Researcher: The binder, an antibody Fv, covers a patch of strands and neighbouring loops on a Staphylococcus phosphoribosylglycinamide synthetase C domain-containing protein.

Target: DDVVVGVMLASKGYPGSYAKGTKVAGFELNDTYFVSGLRKEDDAFVTSGGRVILALGKGATIEDAQKVAYNNVEKIKSDNLFYRHDIGNKALNK

Starting design: VH: QVQLLESGGGLVQPGRSLRLSCAASGFTLSDYEMHWVRQPPGKGLEWVSGSEGGGGTTVYADSVKGRFTISRDSAKNSLHLQMNSLRVEDTALYYCAKQGFLFTGGPLLDLGLDIWGQGTMVTVSS VL: AIRMTQSPSSLSASVGDRVTITCRASQSVFNFLNWYQQKPGKAPNLLIYALVNLQSGVPSRFSGSGSGTDFTLTISSLQPEDFATYYCQQSLDDRRTFGGGTKVEIK

This is the structural model for those sequences.
């Protein structure tokens, strides 16, 4: 409740060249997802940018929030997105 | 050794144009988002423009949109800022900066601006 | 564009003091909040990225905290080399806006 971690899903190839117009599903428009580079096309969502959708996780600690965010990432259905598995880690120092 | 070096600044009259260059060494520009950030003398940092590595999306601050154009030269591994219709309020030290990068086990996708140049001074005065 | 408001604009402190700088965003930026340090005549240096992560080489006396719209940079025990201007910056939106800066001066 006190901490929110966001995991950004991006089009494969970002920030270089990447495809647009690929389908993204498995999420609901609610407080768990923040839409960025998506547009609605007919009854589906398709990518319109490099940074596509942010999956949010809330928890008492960064670690708890991170787990929830990754669980919400796993609900997203798309063949053309990627994300970082180490969001919130101190990986740079070691 | 990762390095950014800006050039092309100078003294110009209002309404004139300048083209800034930013030479990158130690990394391939097309793999990274790149940004221009300016700092008027004695004032704070102001984000100006950004560009995706593959030449896709470019974005601009409202204060420069329509007048400034960010671009890249992949052959020279350089970033550029074409500044047209310059105004006195464009007077600033202009920095080139690299957005933090994705490595396996590395930082988040949109990590701050981790490498900066020394800046090139643009003075717009009658 | 997302506006970033920093406070205070300046502060005076002694070596060894705990220093707290705040930053407020006009809308939630979640954990997409960075901090920079700038010494006179030098380019800014990235200090903290993604809310809480120290950039390589940054001393552990620096820490970031906050949530949603309200963020804090803390220096637990101010050192002589920490007298500088500090900027927050949001990176959620493509327009990477900065706060107005906080100058930390010798008391």
């Amino acid at each position: 409740d006190d901490v929110v971690v966001g995991v950004m899903l991006a089009s494969k190839g970002y920030p270089g060249s990447y495809a647009k117009g690929t389908k993204v599903a498995g999420f609901e428009l609610n407080d768990t997802y923040f839409v960025s580079g998506l547009r609605k096309e007919d009854d589906a969502f398709v990518t319109s940018g490099g940074r596509v959708i942010l999956a949010l996780g809330k928890g008492a600690t960064i670690e708890d929030a991170q787990k929830v965010a990754y669980n919400n990432v796993e609900k997203i259905k798309s063949d053309n997105l990627f994300y970082r598995h180490d969001i919130g880690n101190k990986a740079l120092n070691k | 050794q990762v390095q950014l070096l800006e050039s092309g600044g100078g003294l110009v009259q209002p309404g004139r144009s300048l083209r800034l260059s930013c030479a990158a060494s130690g990394f391939t520009l097309s793999d990274y988002e790149m940004h221009w950030v300016r700092q008027p003398p004695g004032k704070g940092l102001e984000w100006v423009s950004g560009s995706e590595g593959g030449g896709g999306t470019t974005v601009y601050a409202d204060s420069v949109k329509g007048r400034f154009t960010i671009s890249r030269d992949s052959a020279k591994n350089s970033l550029h800022l074409q500044m047209n219709s310059l105004r006195v309020e464009d007077t600033a030290l202009y920095y080139c900066a690299k957005q933090g990068f994705l490595f396996t086990g590395g930082p988040l996708l949109d990590l701050g601006l981790d490498i900066w140049g020394q800046g090139t001074m643009v003075t717009v005065s009658s | 564009a997302i506006r970033m408001t920093q406070s205070p604009s300046s502060l005076s402190a002694s070596v060894g003091d705990r220093v707290t700088i705040t930053c407020r965003a006009s809308q939630s930026v979640f954990n997409f909040l960075n901090w920079y340090q700038q010494k006179p005549g030098k380019a800014p240096n990235l200090l903290i990225y993604a809310l809480v992560n120290l950039q390589s080489g940054v001393p552990s006396r620096f820490s970031g905290s906050g949530s949603g719209t309200d963020f804090t940079l803390t220096i637990s025990s101010l050192q002589p080399e920490d007298f500088a201007t500090y900027y927050c910056q949001q990176s959620l939106d493509d327009r990477r806006t900065f706060g107005g800066g906080t100058k930390v001066e010798i008391k």

Modeller: Every structure and binding effect here is a prediction, presumably a reasonable guess, and none is measured. Numbering is sequential along each chain. Binder residues carry VH or VL, and unlabelled residues are the target's.

Researcher: What does VH L108G with VL Y49L do?

Modeller: The pair is predicted to be damaging. VH Leu108, in CDR-H3, rests against Ile87, whereas glycine, with no side chain, only grazes Phe82 and Arg84. The VL framework position makes little contact either way. The binder shifts, and VH Asp110 loses its salt bridge to Arg51.

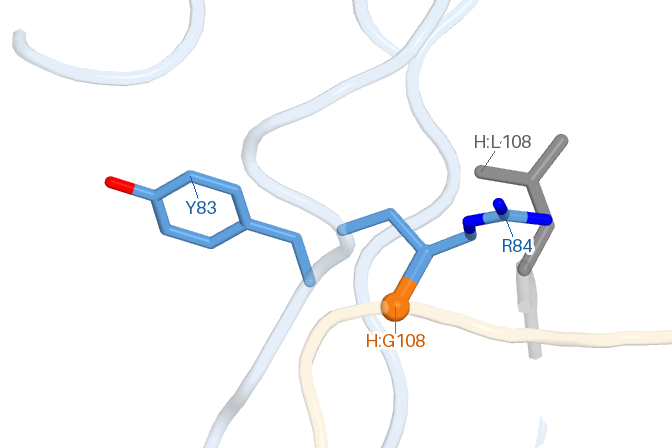
VH L108G near Tyr83 and Arg84, with the old binder overlaid on the new pose, the old side chain gray, the new orange and target residues blue. In every panel, a dashed line is a polar contact in that particular model; the text goes by what most predictions agree on, which may be fewer bonds.

Researcher: And VH G54T/L109H?

Modeller: That is also predicted to be damaging. In CDR-H2, VH Gly54 makes a backbone hydrogen bond to Pro15 that threonine lacks, perhaps because the loop needs glycine's flexibility. VH His109 trades the leucine's Tyr14 contact for Met8 and Arg51, and the VH Asp110 salt bridge goes.

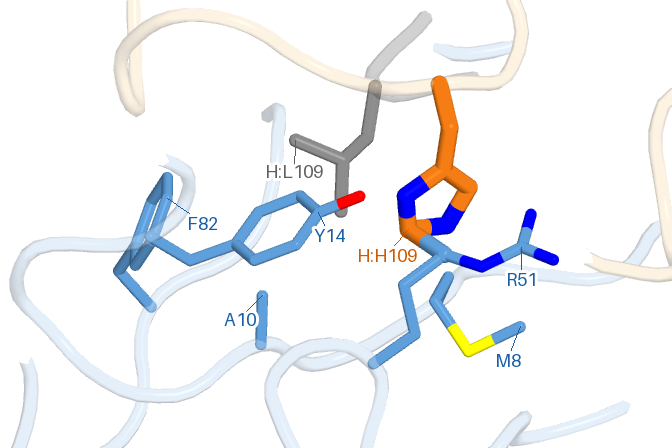
VH L109H with Met8, Ala10, Tyr14, Arg51 and Phe82.

Researcher: What about VH L109R with VL L92I?

Modeller: The prediction is damaging. VH Arg109 leaves Tyr14 and only brushes Arg84, a like charge. In CDR-L3, VL Ile92 keeps the Phe34 contact but loses the backbone hydrogen bond to Arg51. The binder shifts, and either substitution could be responsible.

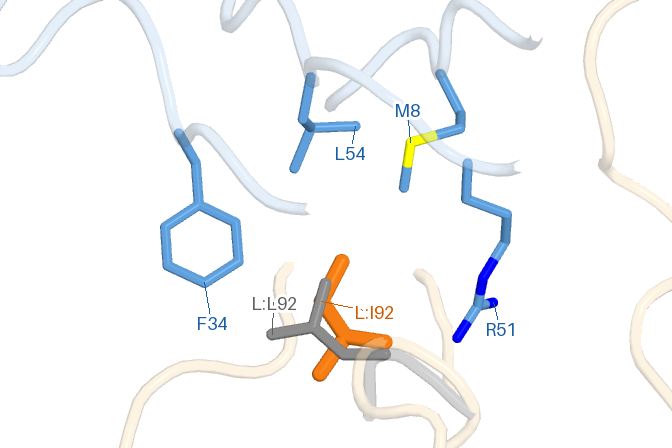
VL L92I with Met8, Phe34, Arg51 and Leu54.

Researcher: How does VH F103T with VL N53S fare?

Modeller: It is predicted to be tolerated, with no real change, so the starting design stays. Neither residue at VH 103 touches the target steadily. In CDR-L2, VL Ser53 settles against Lys90, which the asparagine only skims, without evident benefit.

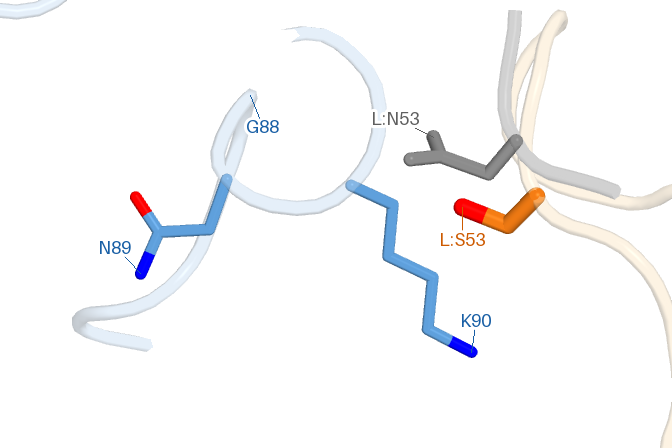
VL N53S with Gly88, Asn89 and Lys90.

Researcher: Take VH E33D/P107V/D110G with VL N31A.

Modeller: Together they are predicted to be severely damaging. The original residues all make contacts: VH Glu33 hydrogen-bonds to Tyr14, VH Pro107 lies against the target's Leu92, VH Asp110 pairs with Arg51, and VL Asn31 hydrogen-bonds to the Gly6 backbone. The new design cannot be placed reliably, so its contacts are unknown.

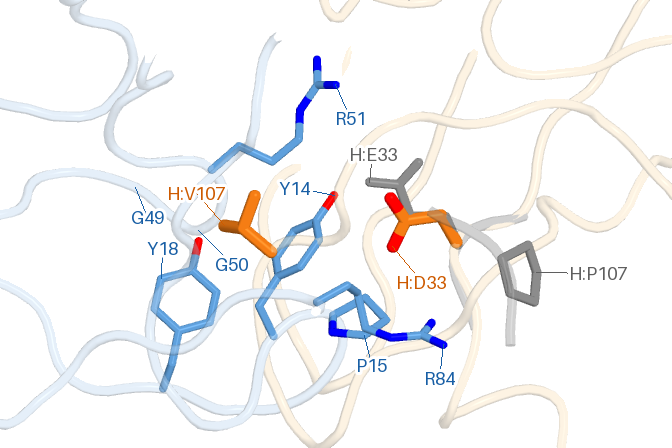
VH P107V and E33D overlaid on the earlier design's pose, near Tyr14, Pro15, Tyr18 and Arg51.

Researcher: What of VH T58I alone?

Modeller: This substitution is predicted to be advantageous and gives the best design so far. Neither residue at this CDR-H2 position steadily contacts the target, so the effect is presumably indirect. VH Leu109 gains Ala10, and the VH Asp110 salt bridge disappears, suggesting it is dispensable.

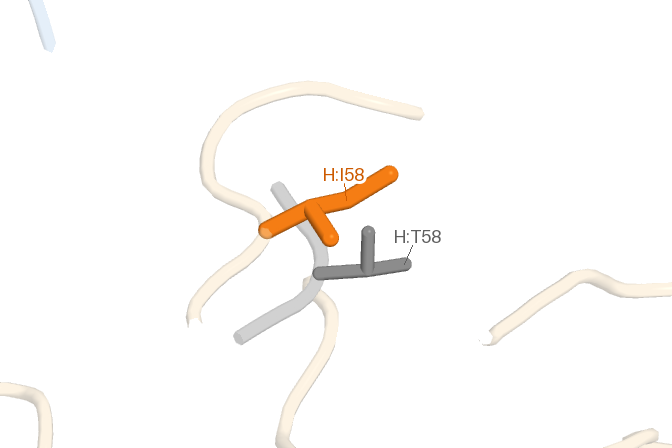
VH T58I, with no target residue close enough to draw.

Researcher: On that background, VH F101Y/L109W?

Modeller: The predicted effect is strongly damaging. VH Tyr101 keeps the phenylalanine's Pro15 contact. VH Trp109 retains Met8, Ala10 and Tyr14 and adds Arg51, Phe82 and Tyr83. The contacts don't explain the outcome, though the bulky ring may fit poorly.

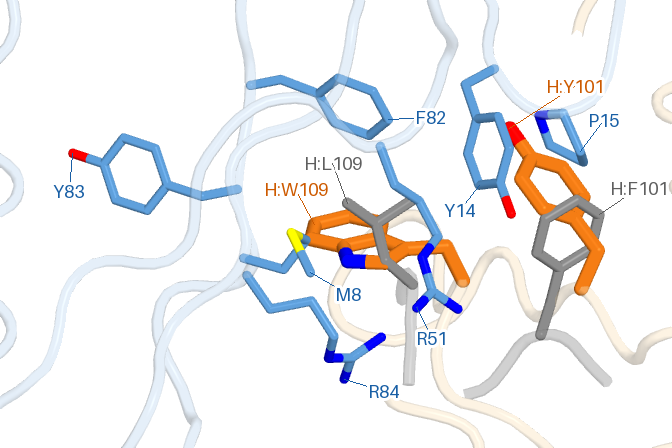
VH L109W and F101Y with Met8, Tyr14, Pro15, Arg51 and Phe82.

Researcher: And VH L102E/P107V?

Modeller: These are predicted to be advantageous, and both carry forward. VH Glu102 gives up the leucine's Arg84 contact, while VH 107 moves from Phe82 to Val7 and Tyr70 as the binder shifts. VH Gly106 and VH Leu108 now form backbone hydrogen bonds with Ala10 and Met8. Valine favors extended backbones, so it plausibly helps CDR-H3 pair with this strand, though neither substitution is isolated.

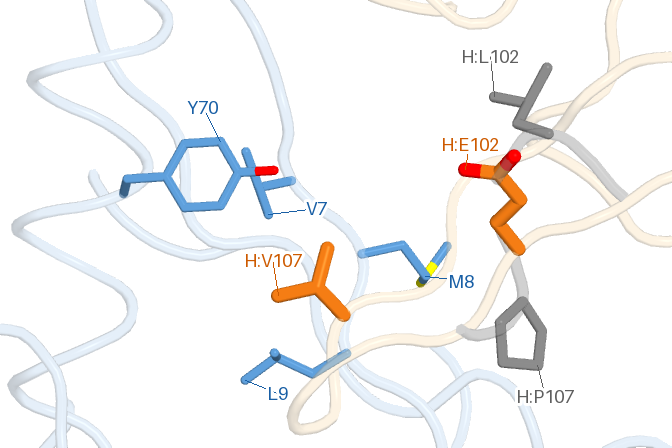
VH P107V and L102E with Val7, Met8, Leu9 and Tyr70, the old binder overlaid on the new pose.

Researcher: What does VL F30Y do?

Modeller: Here it is predicted to be damaging. This CDR-L1 ring sits on hydrophobic Val4, Phe34, Leu54 and Leu56. Tyrosine keeps all but Phe34, which VL Leu92 also loses. The hydroxyl may disturb the local packing in this background.

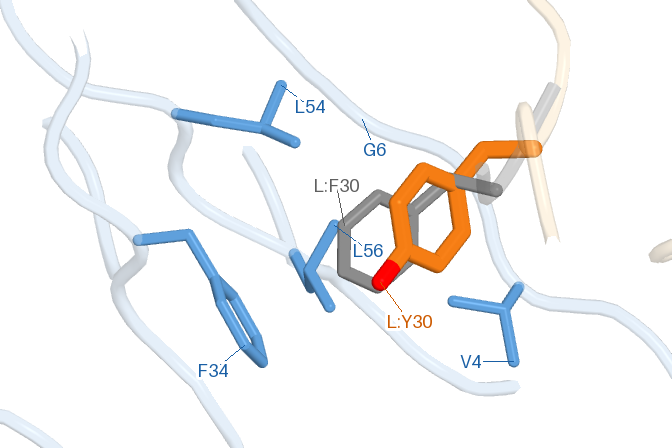
VL F30Y with Val4, Gly6, Phe34, Leu54 and Leu56.

Researcher: Consider VH E33Y/F103P/G106L with VL N31M.

Modeller: The combination is predicted to be damaging. VH Tyr33 touches Tyr14 without the glutamate's hydrogen bond, VH Pro103 leaves Ala10 and Tyr83, and VL Met31 loses the bond to Gly6. VH Leu106 moves to Arg84 as the binder shifts, and the backbone pairing with Ala10 and Met8 breaks, a likely cost.

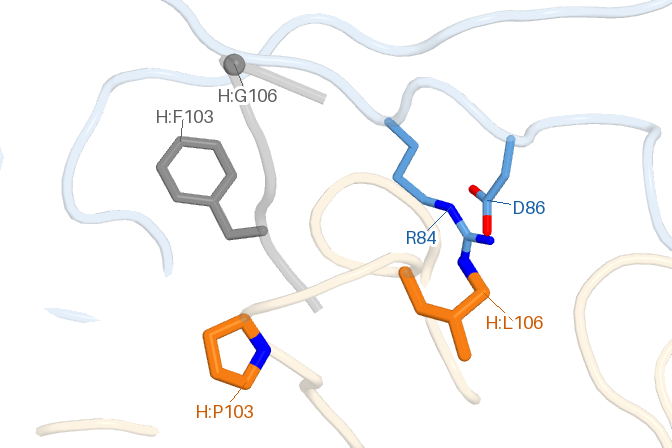
VH G106L and F103P with Arg84 and Asp86, the old binder overlaid on the new pose.

Researcher: And VH E33Y by itself?

Modeller: Alone it is predicted to be tolerated, about level with the best design so far, and is not kept. This CDR-H1 position exchanges its Tyr14 contacts for ring packing on Pro15, apparently an even trade. VL Phe30 and VL Leu92 lose Phe34, so that loss need not be costly.

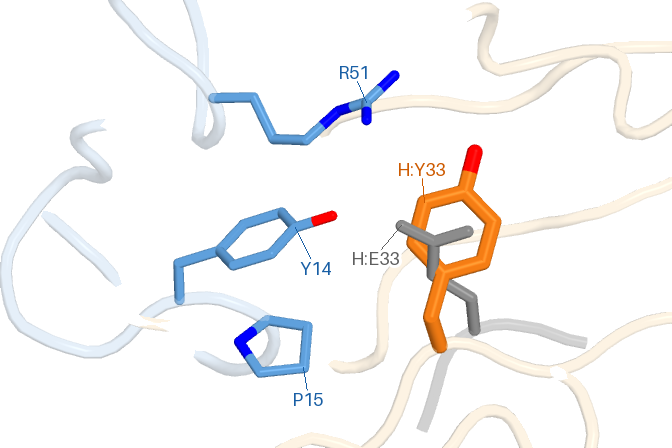
VH E33Y with Tyr14, Pro15 and Arg51.

Researcher: VL Arg96 lies near Arg51, a like charge. What about VL R96L?

Modeller: It is predicted to be damaging. Leucine makes no steady contact. VH Glu33 gains a salt bridge to Arg51, but VL Leu92 loses its backbone bond to that residue, and VH Phe103 and VH Gly106 release Ala10.

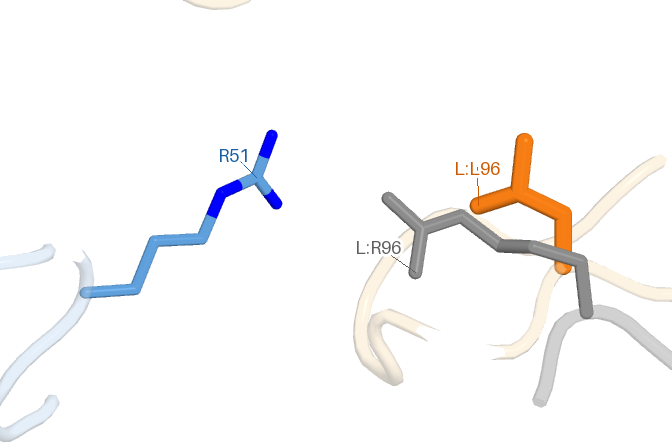
VL R96L with Arg51.

Researcher: How about VH G54H/G56Q/F103Y with VL N31V?

Modeller: The prediction is heavily damaging. VH His54 and VH Gln56 make new contacts along Gly16 to Tyr18, but the backbone bond to Pro15 goes. VH Tyr103 leaves Ala10 and Tyr83, VH Gly106 loses its bond to Ala10, and VL Val31 lacks the amide that reaches Gly6. Side-chain contacts seem a poor exchange for these bonds to the target's backbone.

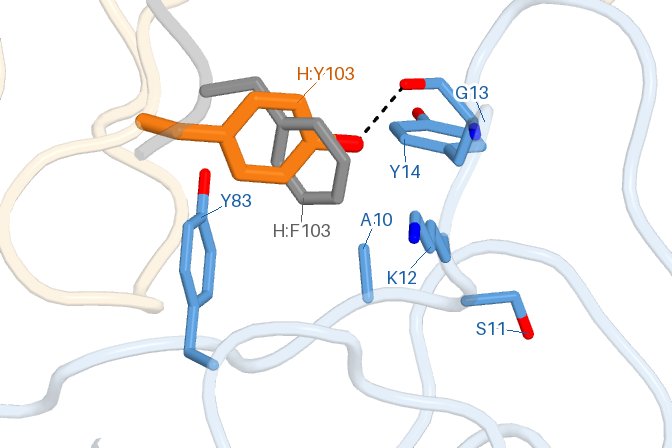
VH F103Y with Ala10, Lys12, Tyr14 and Tyr83.

Researcher: What does VL R96Y do?

Modeller: Tyrosine is predicted to be damaging. It hydrogen-bonds to Arg51, and VH Glu33 again forms a salt bridge there. However, Arg51 loses both the VL Leu92 backbone bond and its salt bridge with VL Asp94.

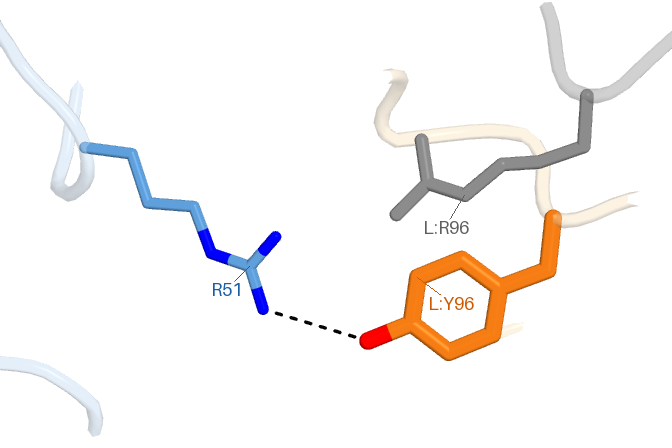
VL R96Y with Arg51.

Researcher: And VL R96Q?

Modeller: Glutamine too is predicted to be damaging. It has no steady contact, and Arg51 again swaps VL Leu92 and VL Asp94 for VH Glu33. Since every replacement breaks the VL Leu92 bond, I infer that VL Arg96 helps keep Arg51 oriented toward CDR-L3, despite their like charges.

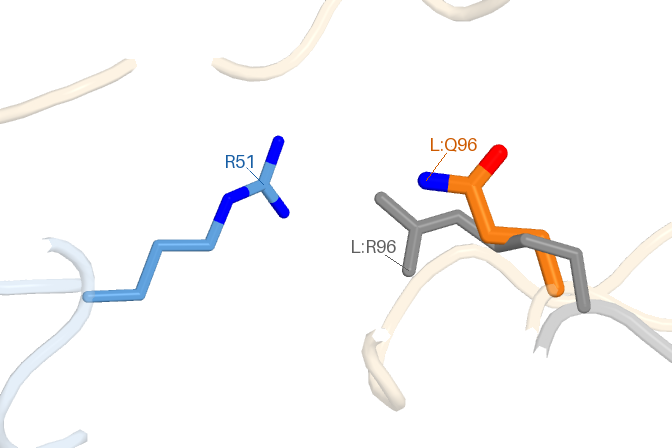
VL R96Q with Arg51.

Researcher: What happens with VH G105S/L108Q?

Modeller: That design is predicted to be damaging. VH 105 makes only glancing contacts either way. VH Leu108 nestles among Met8, Ala10, Tyr14 and Arg51, whereas polar glutamine moves to Arg84. The binder shifts and the strand pairing is lost, suggesting that the leucine anchors it.

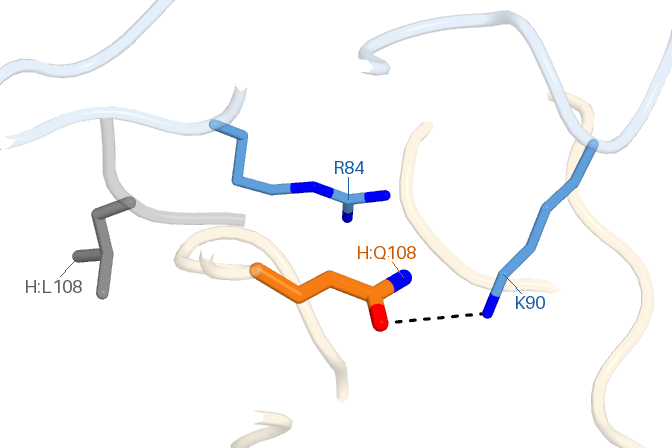
VH L108Q with Arg84 and Lys90, the old binder overlaid on the new pose.

Researcher: And VH E33Y/Q99H/F103L with VL F30Y?

Modeller: This set is predicted to be advantageous and is kept. VH Tyr33 lies on Pro15, VH Phe101 gains Tyr14, and VH Leu103 holds Ala10 while exchanging Tyr83 for Lys12. VH 99 has no steady contact before or after, and VL Tyr30 again lacks Phe34. Neither tyrosine helps alone, so the gain may come from VH His99, VH Leu103 or the combination.

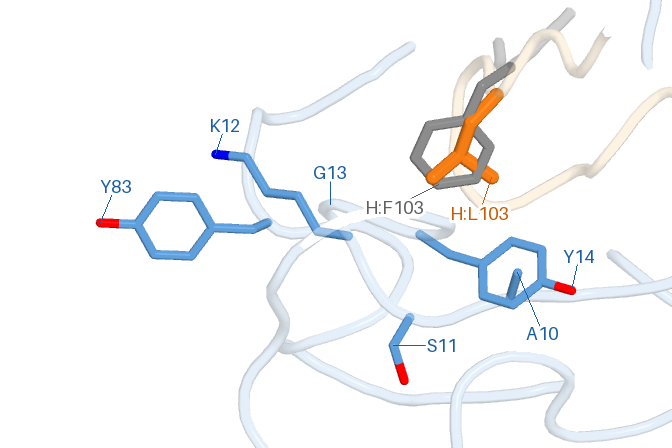
VH F103L with Ala10, Lys12, Tyr14 and Tyr83.

Researcher: Which design is best overall?

Modeller: That last one, carrying VH E33Y/T58I/Q99H/L102E/F103L/P107V and VL F30Y. It is predicted to be far better than the start, with a confidently modelled interface.

Final design: VH: QVQLLESGGGLVQPGRSLRLSCAASGFTLSDYYMHWVRQPPGKGLEWVSGSEGGGGTIVYADSVKGRFTISRDSAKNSLHLQMNSLRVEDTALYYCAKHGFELTGGVLLDLGLDIWGQGTMVTVSS VL: AIRMTQSPSSLSASVGDRVTITCRASQSVYNFLNWYQQKPGKAPNLLIYALVNLQSGVPSRFSGSGSGTDFTLTISSLQPEDFATYYCQQSLDDRRTFGGGTKVEIK

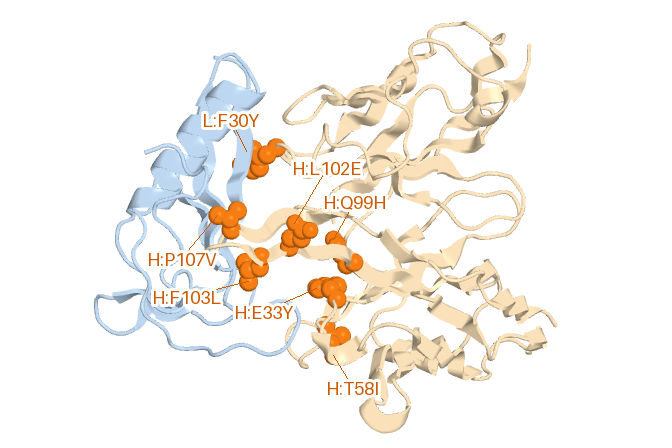
The whole final complex, with the target pale blue, the binder pale orange and side chains that differ from the start as orange spheres.

Researcher: So what does this target want from a binder?

Modeller: The predictions favor a CDR-H3 that pairs its backbone with the strand from Met8 to Ala10. That goes with glycine at VH 106 and hydrophobic side chains nearby: VH Leu103 on Ala10, VH Val107 on Val7, Leu9 and Tyr70, and VH Leu108 on Met8 and Tyr14.

The loop from Tyr14 to Tyr18 takes aromatic rings at VH 33 and VH 101, a hydrogen bond from VH Glu52, and backbone contact from a glycine-rich CDR-H2. The hydrophobic strand surface takes rings at VL 30 and VL 32, with the amide of VL Asn31 reaching Gly6. Arg51 is held by the backbones of VL Ser91 and VL Leu92 and the negative charge of VL Asp94.

The clearest thing to avoid is replacing VL Arg96. Designs that replace VH Gly54, VH Gly106, VH Leu108, VH Leu109 or VL Asn31 are also predicted to fare worse, though always with other substitutions present. Extra contacts or the removal of a like charge are no guarantee of improvement, especially when backbone hydrogen bonds are lost.